The binder covers a patch of 6-pyruvoyltetrahydropterin synthase where several strands run beside loops and short helices. This surface mixes nonpolar side chains, histidines, charged groups and backbone available for hydrogen bonds.

Target sequence: MMPHPTGAFISRLLTLLLACSCFMTNHQAFALPFVLGVRDSFMIAHSFHDNPKFGPAGKLHGATYTCDVEFSSKKLVSDTNWVIDIGKALDLLSQVLAKYNFQNLDEVFPDGTLTTTEFMAQQIHSDLCTLLKAECKEFQGDLCVKLWESHKAWASYSGKV

Starting binder, an 88-residue miniprotein: MERITVTVTFPDGAKNAAVDAPGASGPHATTNVFKVRAEGREVLLFVRFDTPRRFRLVDAEVERNDDGTYTATLTLEEDDDDPDAWLR

A model of the two together, with the target as the first chain:
């Protein structure tokens, strides 16, 4: 049988356990239990303005984005049991993506804007929030926008509507 | 080095046009973009291929058709760069 640890060792272990528990509590924000996900895709052109940090992507090139949007809520709508109507969610997403589809993002945003996958995920999130506040005010919850630049790589932005 | 030819037809006044190359319906399809000029106006051509590899433009010829549309004929070479190096 292993010897009992000293008082200093027990105190350090308890401190680590408390810190870990506190850390886990701080990192585990309460996720909303209901999620509706929709997906659409769109095509863009952009450059990174010959910035050498971006390698070949510094030059004008194309990308096909796949955009996943998760609508999250605390409860379902009582008369339909949905988070949001799937058709409405797809329509809102289609409206937002139409702004960027078949566009050169260098011309859509202010000169010098670095339209990374992360930047675009946040922008699409913002656009969706604006449309929801105008067209679907009853939706109460969060959005997560995940933007795939290829089948291998994605970036996301999450936030309250 | 593989050269391929792609044709894209687009209306007068278009700022952009898109075409899928043969077979570009799979999950690995990738968009390439090429600039051409139609009577002095820039047009962005979005060409989706059934491969993650990228192509560079070797030559482009743009002709005006009898119906007032344009046909761009693109000569492309596969880019040797790692396709993942383009992701940002």
């Amino acid at each position: 049988m292993m010897p009992h640890p000293t008082g200093a060792f027990i105190s350090r272990l308890l401190t680590l356990l408390l810190a870990c528990s506190c850390f886990m509590t701080n990192h585990q924000a309460f996720a909303l239990p209901f999620v509706l996900g929709v997906r659409d895709s769109f095509m863009i052109a952009h450059s990174f303005h010959d910035n050498p940090k971006f390698g070949p992507a510094g030059k004008l090139h194309g990308a096909t984005y796949t955009c996943d949007v998760e609508f999250s809520s605390k409860k379902l709508v009582s008369d339909t049991n949905w988070v949001i109507d799937i058709g409405k969610a797809l329509d809102l997403l289609s409206q937002v993506l139409a702004k960027y589809n078949f566009q050169n993002l260098d011309e859509v945003f202010p000169d010098g804007t670095l339209t990374t996958t992360e930047f675009m995920a946040q922008q699409i999130h913002s656009d969706l929030c604006t449309l929801l506040k105008a067209e679907c005010k009853e939706f109460q919850g969060d959005l997560c926008v995940k933007l795939w630049e290829s089948h291998k790589a994605w970036a996301s932005y999450s936030g309250k509507v | 080095m593989e050269r391929i030819t792609v044709t894209v037809t687009f209306p007068d006044g278009a700022k952009n046009a898109a075409v899928d190359a043969p077979g570009a319906s799979g999950p690995h399809a990738t968009t390439n973009v090429f600039k051409v000029r139609a009577e002095g106006r820039e047009v962005l051509l979005f060409v989706r291929f059934d491969t993650p590899r990228r192509f560079r433009l070797v030559d482009a010829e743009v002709e005006r058709n009898d119906d007032g549309t344009y046909t761009a004929t693109l000569t492309l070479e596969e880019d040797d760069d790692d396709p993942d190096a383009w992701l940002r």

Nothing here is measured in a laboratory: all structures and outcomes are computed. Each trial mutates the running best, initially the starting binder, and is compared with it.

## Trial 1: H28Q/W86F/L87T

What follows from changing three loop residues, when H28 rests on target H151, W86 on target P56, A57 and H61, and L87 on target E149 and S150?

Computed binding holds about level, and the starting binder stays. Q28 and F86 keep most of the old contacts, T87 loses S150, and binder R88 takes over A57. These loops seem to tolerate modest substitutions.

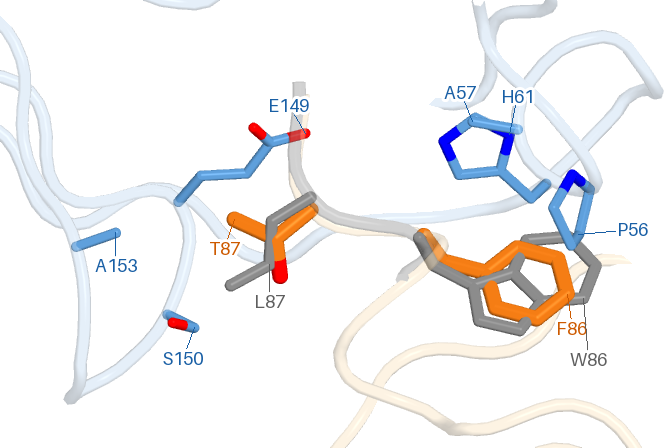
W86F and L87T near target P56, H61 and E149, with old side chains gray, new ones orange and target residues blue. Here and below, any dashes link polar atoms that lie close in one sampled model; the text counts only contacts that most of the models share.

## Trial 2: F46P

Binder F46, on strand 4, lies against target M43, I44, A45 and F102. How does proline fare there?

Computed binding drops sharply, and the model cannot place the binder reliably. Proline removes a broad nonpolar surface and a backbone hydrogen-bond donor, so it probably harms both the contact and the strand.

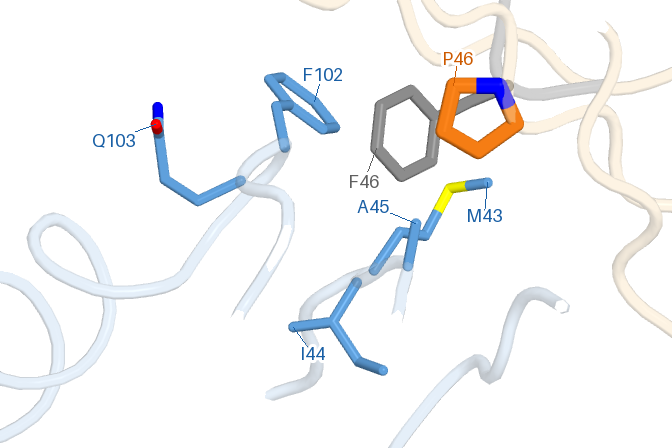
F46P beside target M43, I44, A45 and F102.

## Trial 3: D81R

Binder loop residue D81 only grazes target P56. What does reversing its charge do?

The variant is expected to be a stronger binder and becomes the running best. R81 also just grazes P56, so contacts do not explain the gain. Easing repulsion within the binder's acidic tail is one possibility.

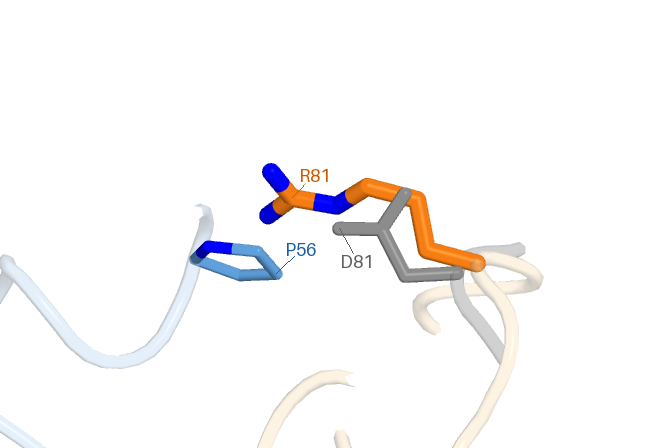
D81R near target P56.

## Trial 4: V33A/K35R/R54Y

On binder strand 3, V33 meets target A45, H61 and G62, and K35 meets target L60. In a loop, binder R54 hydrogen-bonds to the G62 backbone. What happens when all three change?

Computed binding falls a long way. R35 keeps L60, but A33 makes only faint contact and Y54 has no steady partner. The lost hydrogen bond is a plausible cause, though this trial cannot separate the mutations.

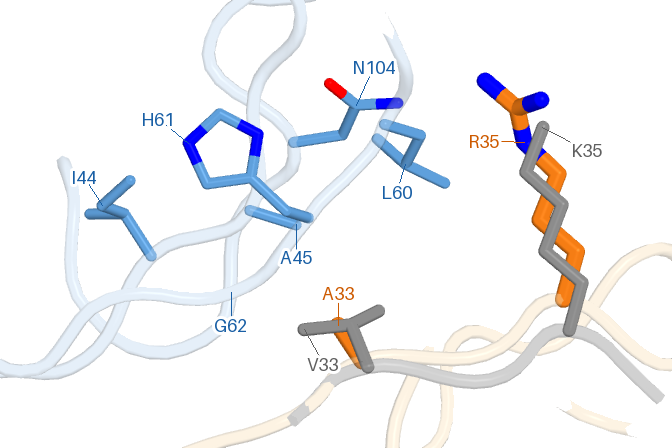
V33A and K35R near target A45, L60, H61 and G62.

## Trial 5: N16S/W86Y/L87A

Binder N16, on strand 2, hydrogen-bonds to the backbone of target F102. W86 covers target P56 and H61, and L87 covers target E149 and S150. How do these replacements compare?

A weaker binder is expected. S16 and Y86 preserve their contacts, but A87 hardly reaches E149, and binder R88 loses its backbone hydrogen bond to that residue. The small alanine may leave the tail less well seated.

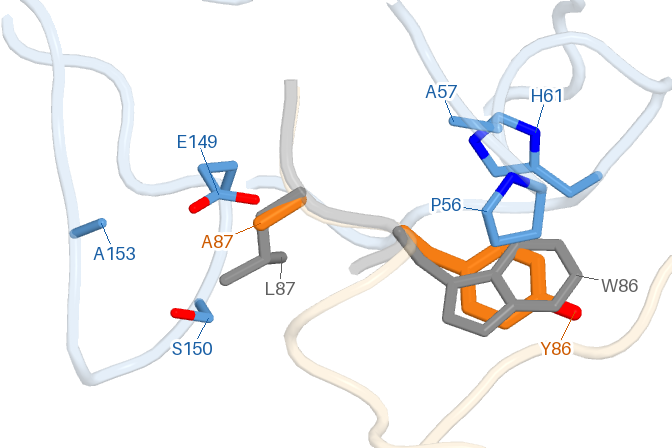
W86Y and L87A near target P56, H61, E149 and S150.

## Trial 6: A21V

Binder A21 sits in a loop with no lasting target contact. Does a larger side chain matter?

Computed binding is essentially unchanged, so the mutation is not kept. Valine finds no partner either, which likely explains the indifference.

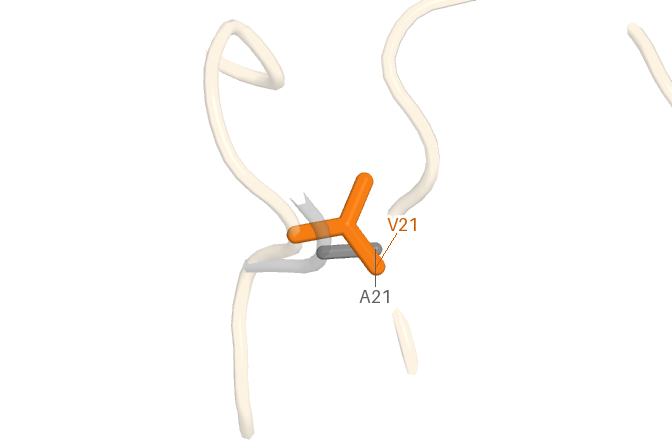
A21V, with no target residue close enough to draw.

## Trial 7: L44F/F46A/R88M

On binder strand 4, L44 touches target N104 and F46 spans target M43 to A45 and F102. The terminal R88 lies against target F48 and F54, with backbone hydrogen bonds to target T117 and E149. What do these three swaps yield?

The variant is expected to be a far weaker binder, and no dependable binding arrangement emerges. Removing the ring at 46 while altering the terminal residue may loosen two separate attachments, but no single mutation can be blamed.

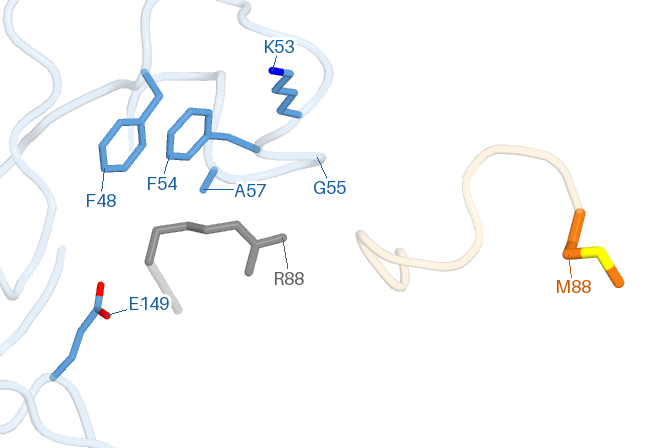
R88M laid onto the earlier design's pose, near target F48, F54 and E149.

## Trial 8: A85K

Binder A85 nestles against target P56 from the tail loop. What is the effect of lysine?

Computed binding goes down. K85 still touches P56, so the contacts offer no clear reason. A long, charged side chain may suit the proline ring less well than a methyl group.

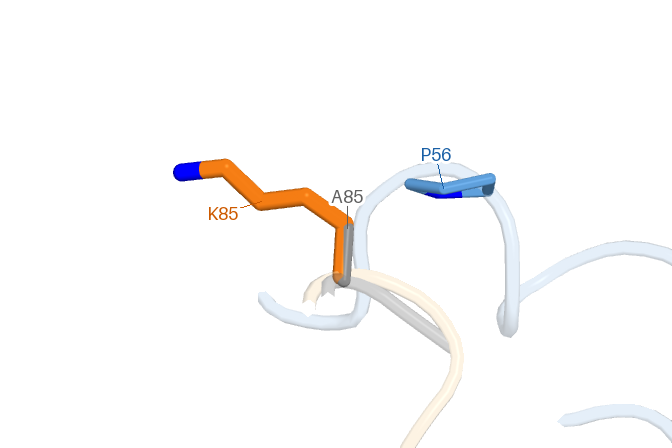
A85K beside target P56.

## Trial 9: H28D/V33A/F49L

Binder H28 now touches target S150 and H151 and hydrogen-bonds to the H151 backbone. V33 meets target A45, H61 and G62, while F49, on strand 4, has no steady target contact. Where does this combination lead?

Computed binding goes up, and all three mutations join D81R in the running best. D28 and A33 touch the target only lightly and L49 stays clear of it, but binder L44 gains target A45 and Q103. A smaller residue at 33 may let the sheet settle closer, although none of the three is isolated. V33A alone now seems an unlikely explanation for trial 4.

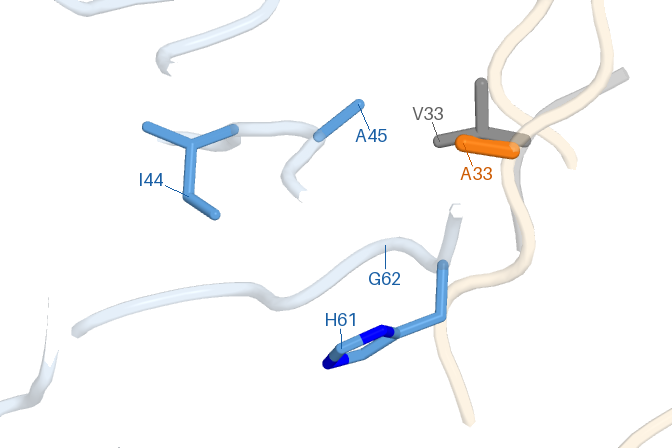
V33A near target A45, H61 and G62.

## Trial 10: E42D/F46L/R88K

Binder E42, on strand 4, sits near the like-charged target E107. F46 lies on target M43 to A45 and F102, and R88 on target F48 and F54. What comes of three conservative swaps?

There is no appreciable change in computed binding, and the running best stands. D42 no longer approaches E107, L46 keeps only M43 and F102, and K88 retains the packing and both backbone hydrogen bonds while adding A57. Leucine and lysine appear to be workable substitutes, though small gains and losses could be cancelling.

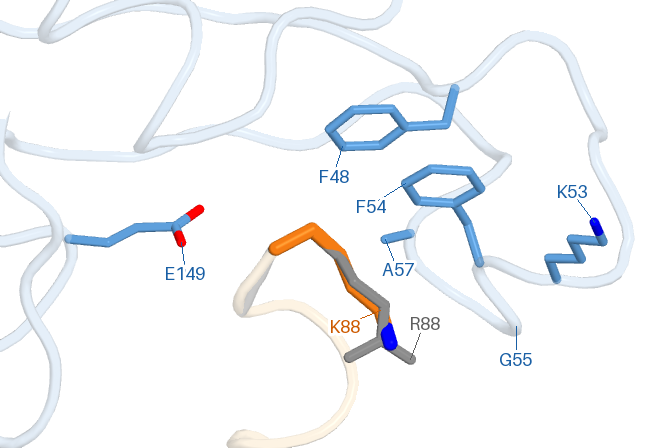
R88K near target F48, F54, A57 and E149.

## Trial 11: N16G/A33L/F46L

Binder N16 both touches target F102 and bonds to its backbone, A33 skims target A45 and L60 to G62, and F46 covers target M43 to A45 and F102. What results from this trio?

Computed binding goes down steeply. G16 lets go of F102, while L46 holds M43, I44 and F102. L33 presses on A45, L60 and H61, but binder K35 loses L60 and L44 loses A45. Since F46L was tolerated in trial 10, the missing hydrogen bond or the bulk at 33 is more suspect.

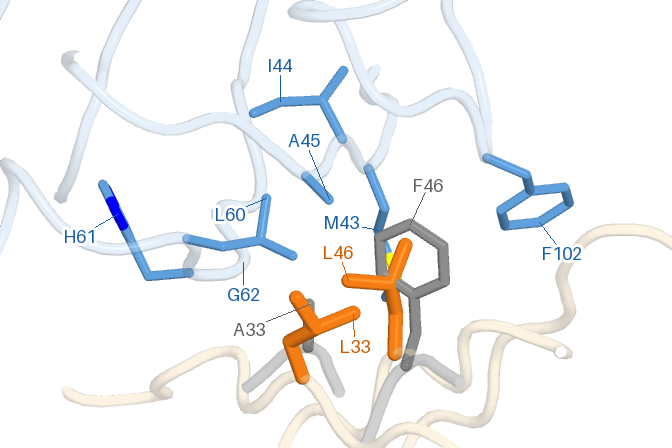
F46L and A33L near target M43, A45, H61 and F102.

## Trial 12: A33Y/K35I/R88H

Binder A33 lightly meets target A45 and L60 to G62, K35 rests on target L60, and R88 joins target F48, F54, T117 and E149. How do two rings and a branched side chain do?

A much weaker binder is predicted. Y33 gains packing and a hydrogen bond to the G62 backbone, and I35 keeps L60, but binder T31 loses target G62 and A63. H88 gives up F48 and both backbone hydrogen bonds. Crowding at 33 and a dislodged terminus could each contribute.

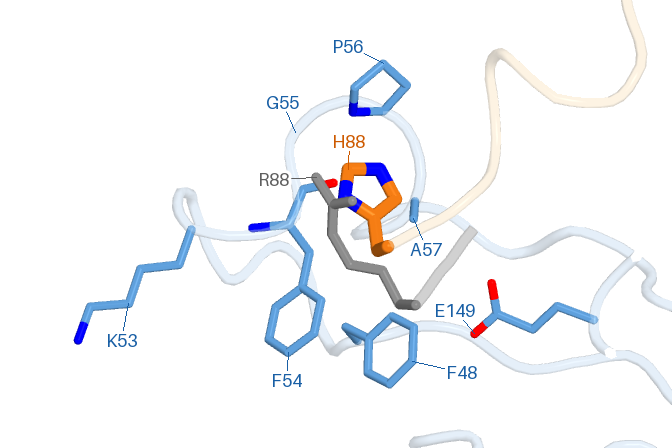
R88H near target F48, F54, A57 and E149.

## Trial 13: A33L/D84Y/W86I

In the binder's tail, D84 forms a salt bridge with target K152 and W86 covers target P56 and H61. A33 brushes target A45 and L60 to G62. What if all three are replaced?

Computed binding declines heavily. L33 packs more fully, I86 keeps its partners, and Y84 lies along target S150 to K152 with a hydrogen bond to H151. However, the salt bridge is gone, and binder K35 again loses L60. The added contacts apparently cannot offset the lost charge pair, the bulk at 33, or both.

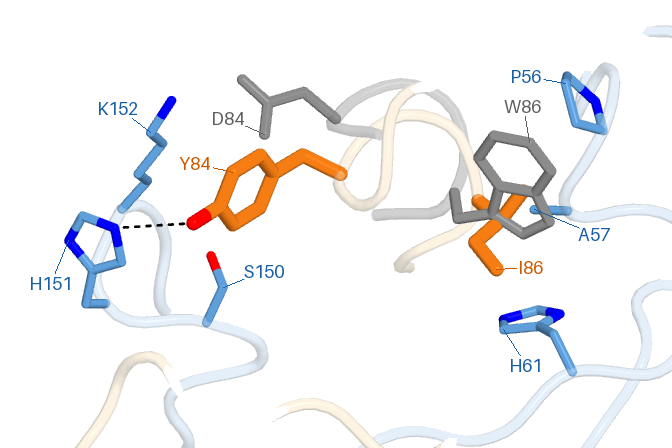
W86I and D84Y near target P56, H61, H151 and K152.

## Trial 14: R54Y

Binder R54 hydrogen-bonds to the backbone of target G62. What does tyrosine do here on its own?

The variant is expected to be a weaker binder. Y54 scarcely reaches G62, and a new backbone hydrogen bond from binder T31 to G62 does not make up the difference. Arginine's long, flexible donor probably suits this site, and its loss may explain part of trial 4.

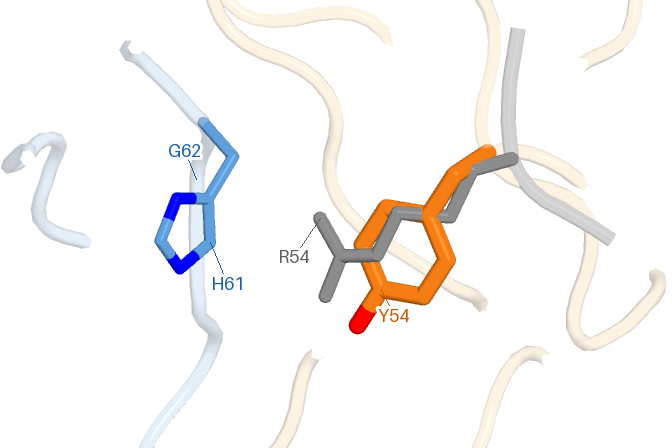
R54Y near target H61 and G62.

## Trial 15: N16D/A33E/L87Y

Binder N16 bonds to the backbone of target F102, A33 sits just off target A45 and L60 to G62, and L87 lies on target E149 and S150. How are two acids and a tyrosine received?

Computed binding plunges, leaving no trustworthy model of the complex. Aspartate cannot donate a hydrogen bond as asparagine does, and glutamate would put charge into a tight, largely uncharged spot. Either could be responsible, as could the larger Y87.

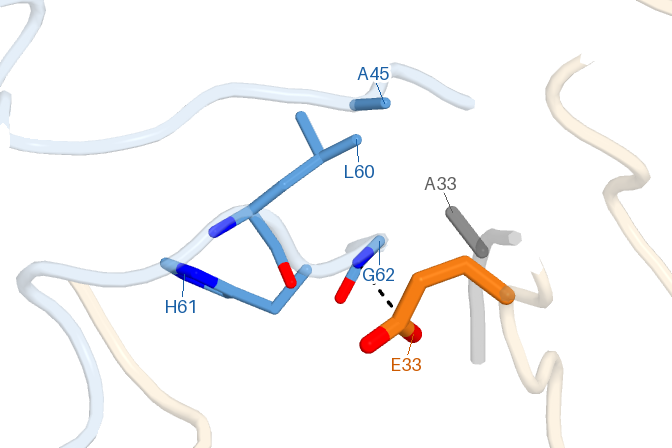
A33E near target A45, L60, H61 and G62.

## Trial 16: P27K/A33S/L44V

Binder loop residue P27 makes a backbone hydrogen bond to target H151, A33 skims target A45 and L60 to G62, and L44 touches target A45, Q103 and N104. What do these mutations bring?

The variant is expected to be a far weaker binder. K27 loses H151, S33 remains in light contact, and V44 barely reaches A45 and N104. A more flexible loop and the shorter reach at 44 are plausible causes.

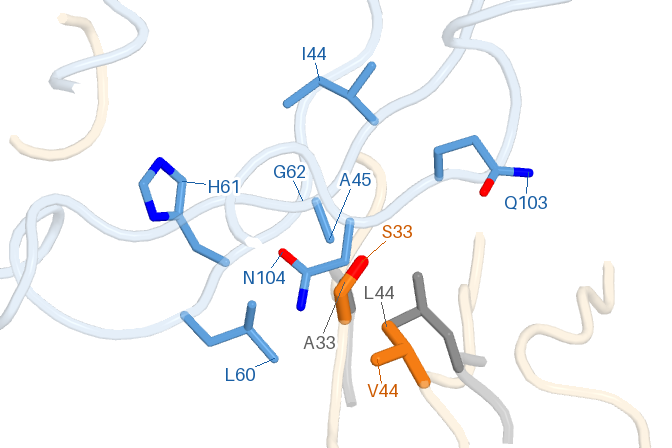
L44V and A33S near target A45, H61, Q103 and N104.

## The overall best

The design from trial 9, carrying H28D/V33A/F49L/D81R, is the overall best. Its computed binding is far above the starting binder's, and its interface is modelled with confidence.

Final sequence: MERITVTVTFPDGAKNAAVDAPGASGPDATTNAFKVRAEGREVLLFVRLDTPRRFRLVDAEVERNDDGTYTATLTLEEDDRDPDAWLR

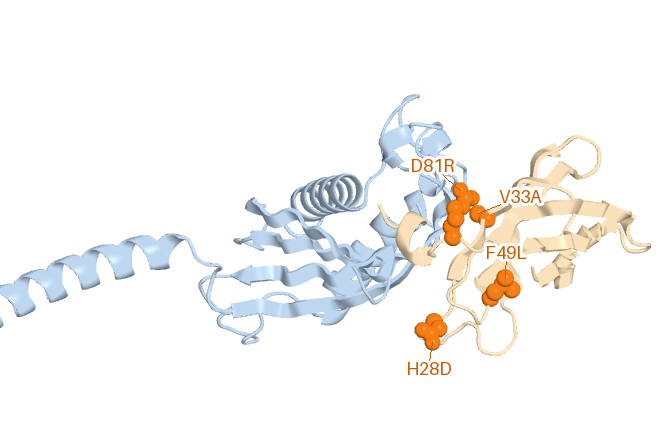
The final complex, with the target pale blue, the binder pale orange and side chains that differ from the start as orange spheres.

## What this target wants

On the binder's sheet, the predictions favor a sizeable hydrophobic residue at 46, phenylalanine or perhaps leucine, against target M43 and F102, and leucine at 44 reaching target A45, Q103 and N104. Alanine at 33 belongs to the best design, and every combination that replaces it lowers computed binding greatly. The favored polar links are a donor at 16 for the target F102 backbone, arginine at 54 for the target G62 backbone, and threonine at 31 for target T64.

In the tail, they favor arginine over aspartate at 81, an acid at 84 facing target K152, alanine at 85 and an aromatic residue at 86 over target P56, and more than a methyl group at 87. Arginine or lysine at 88 lies against target F48 and F54 while its backbone bonds to T117 and E149.

The predictions argue against proline at 46, tyrosine at 54 and lysine at 85, each tested alone. With less certainty, because the evidence comes from combinations, they also disfavor bulk or charge at 33, replacing P27, and giving up a salt bridge or backbone hydrogen bond for extra packing.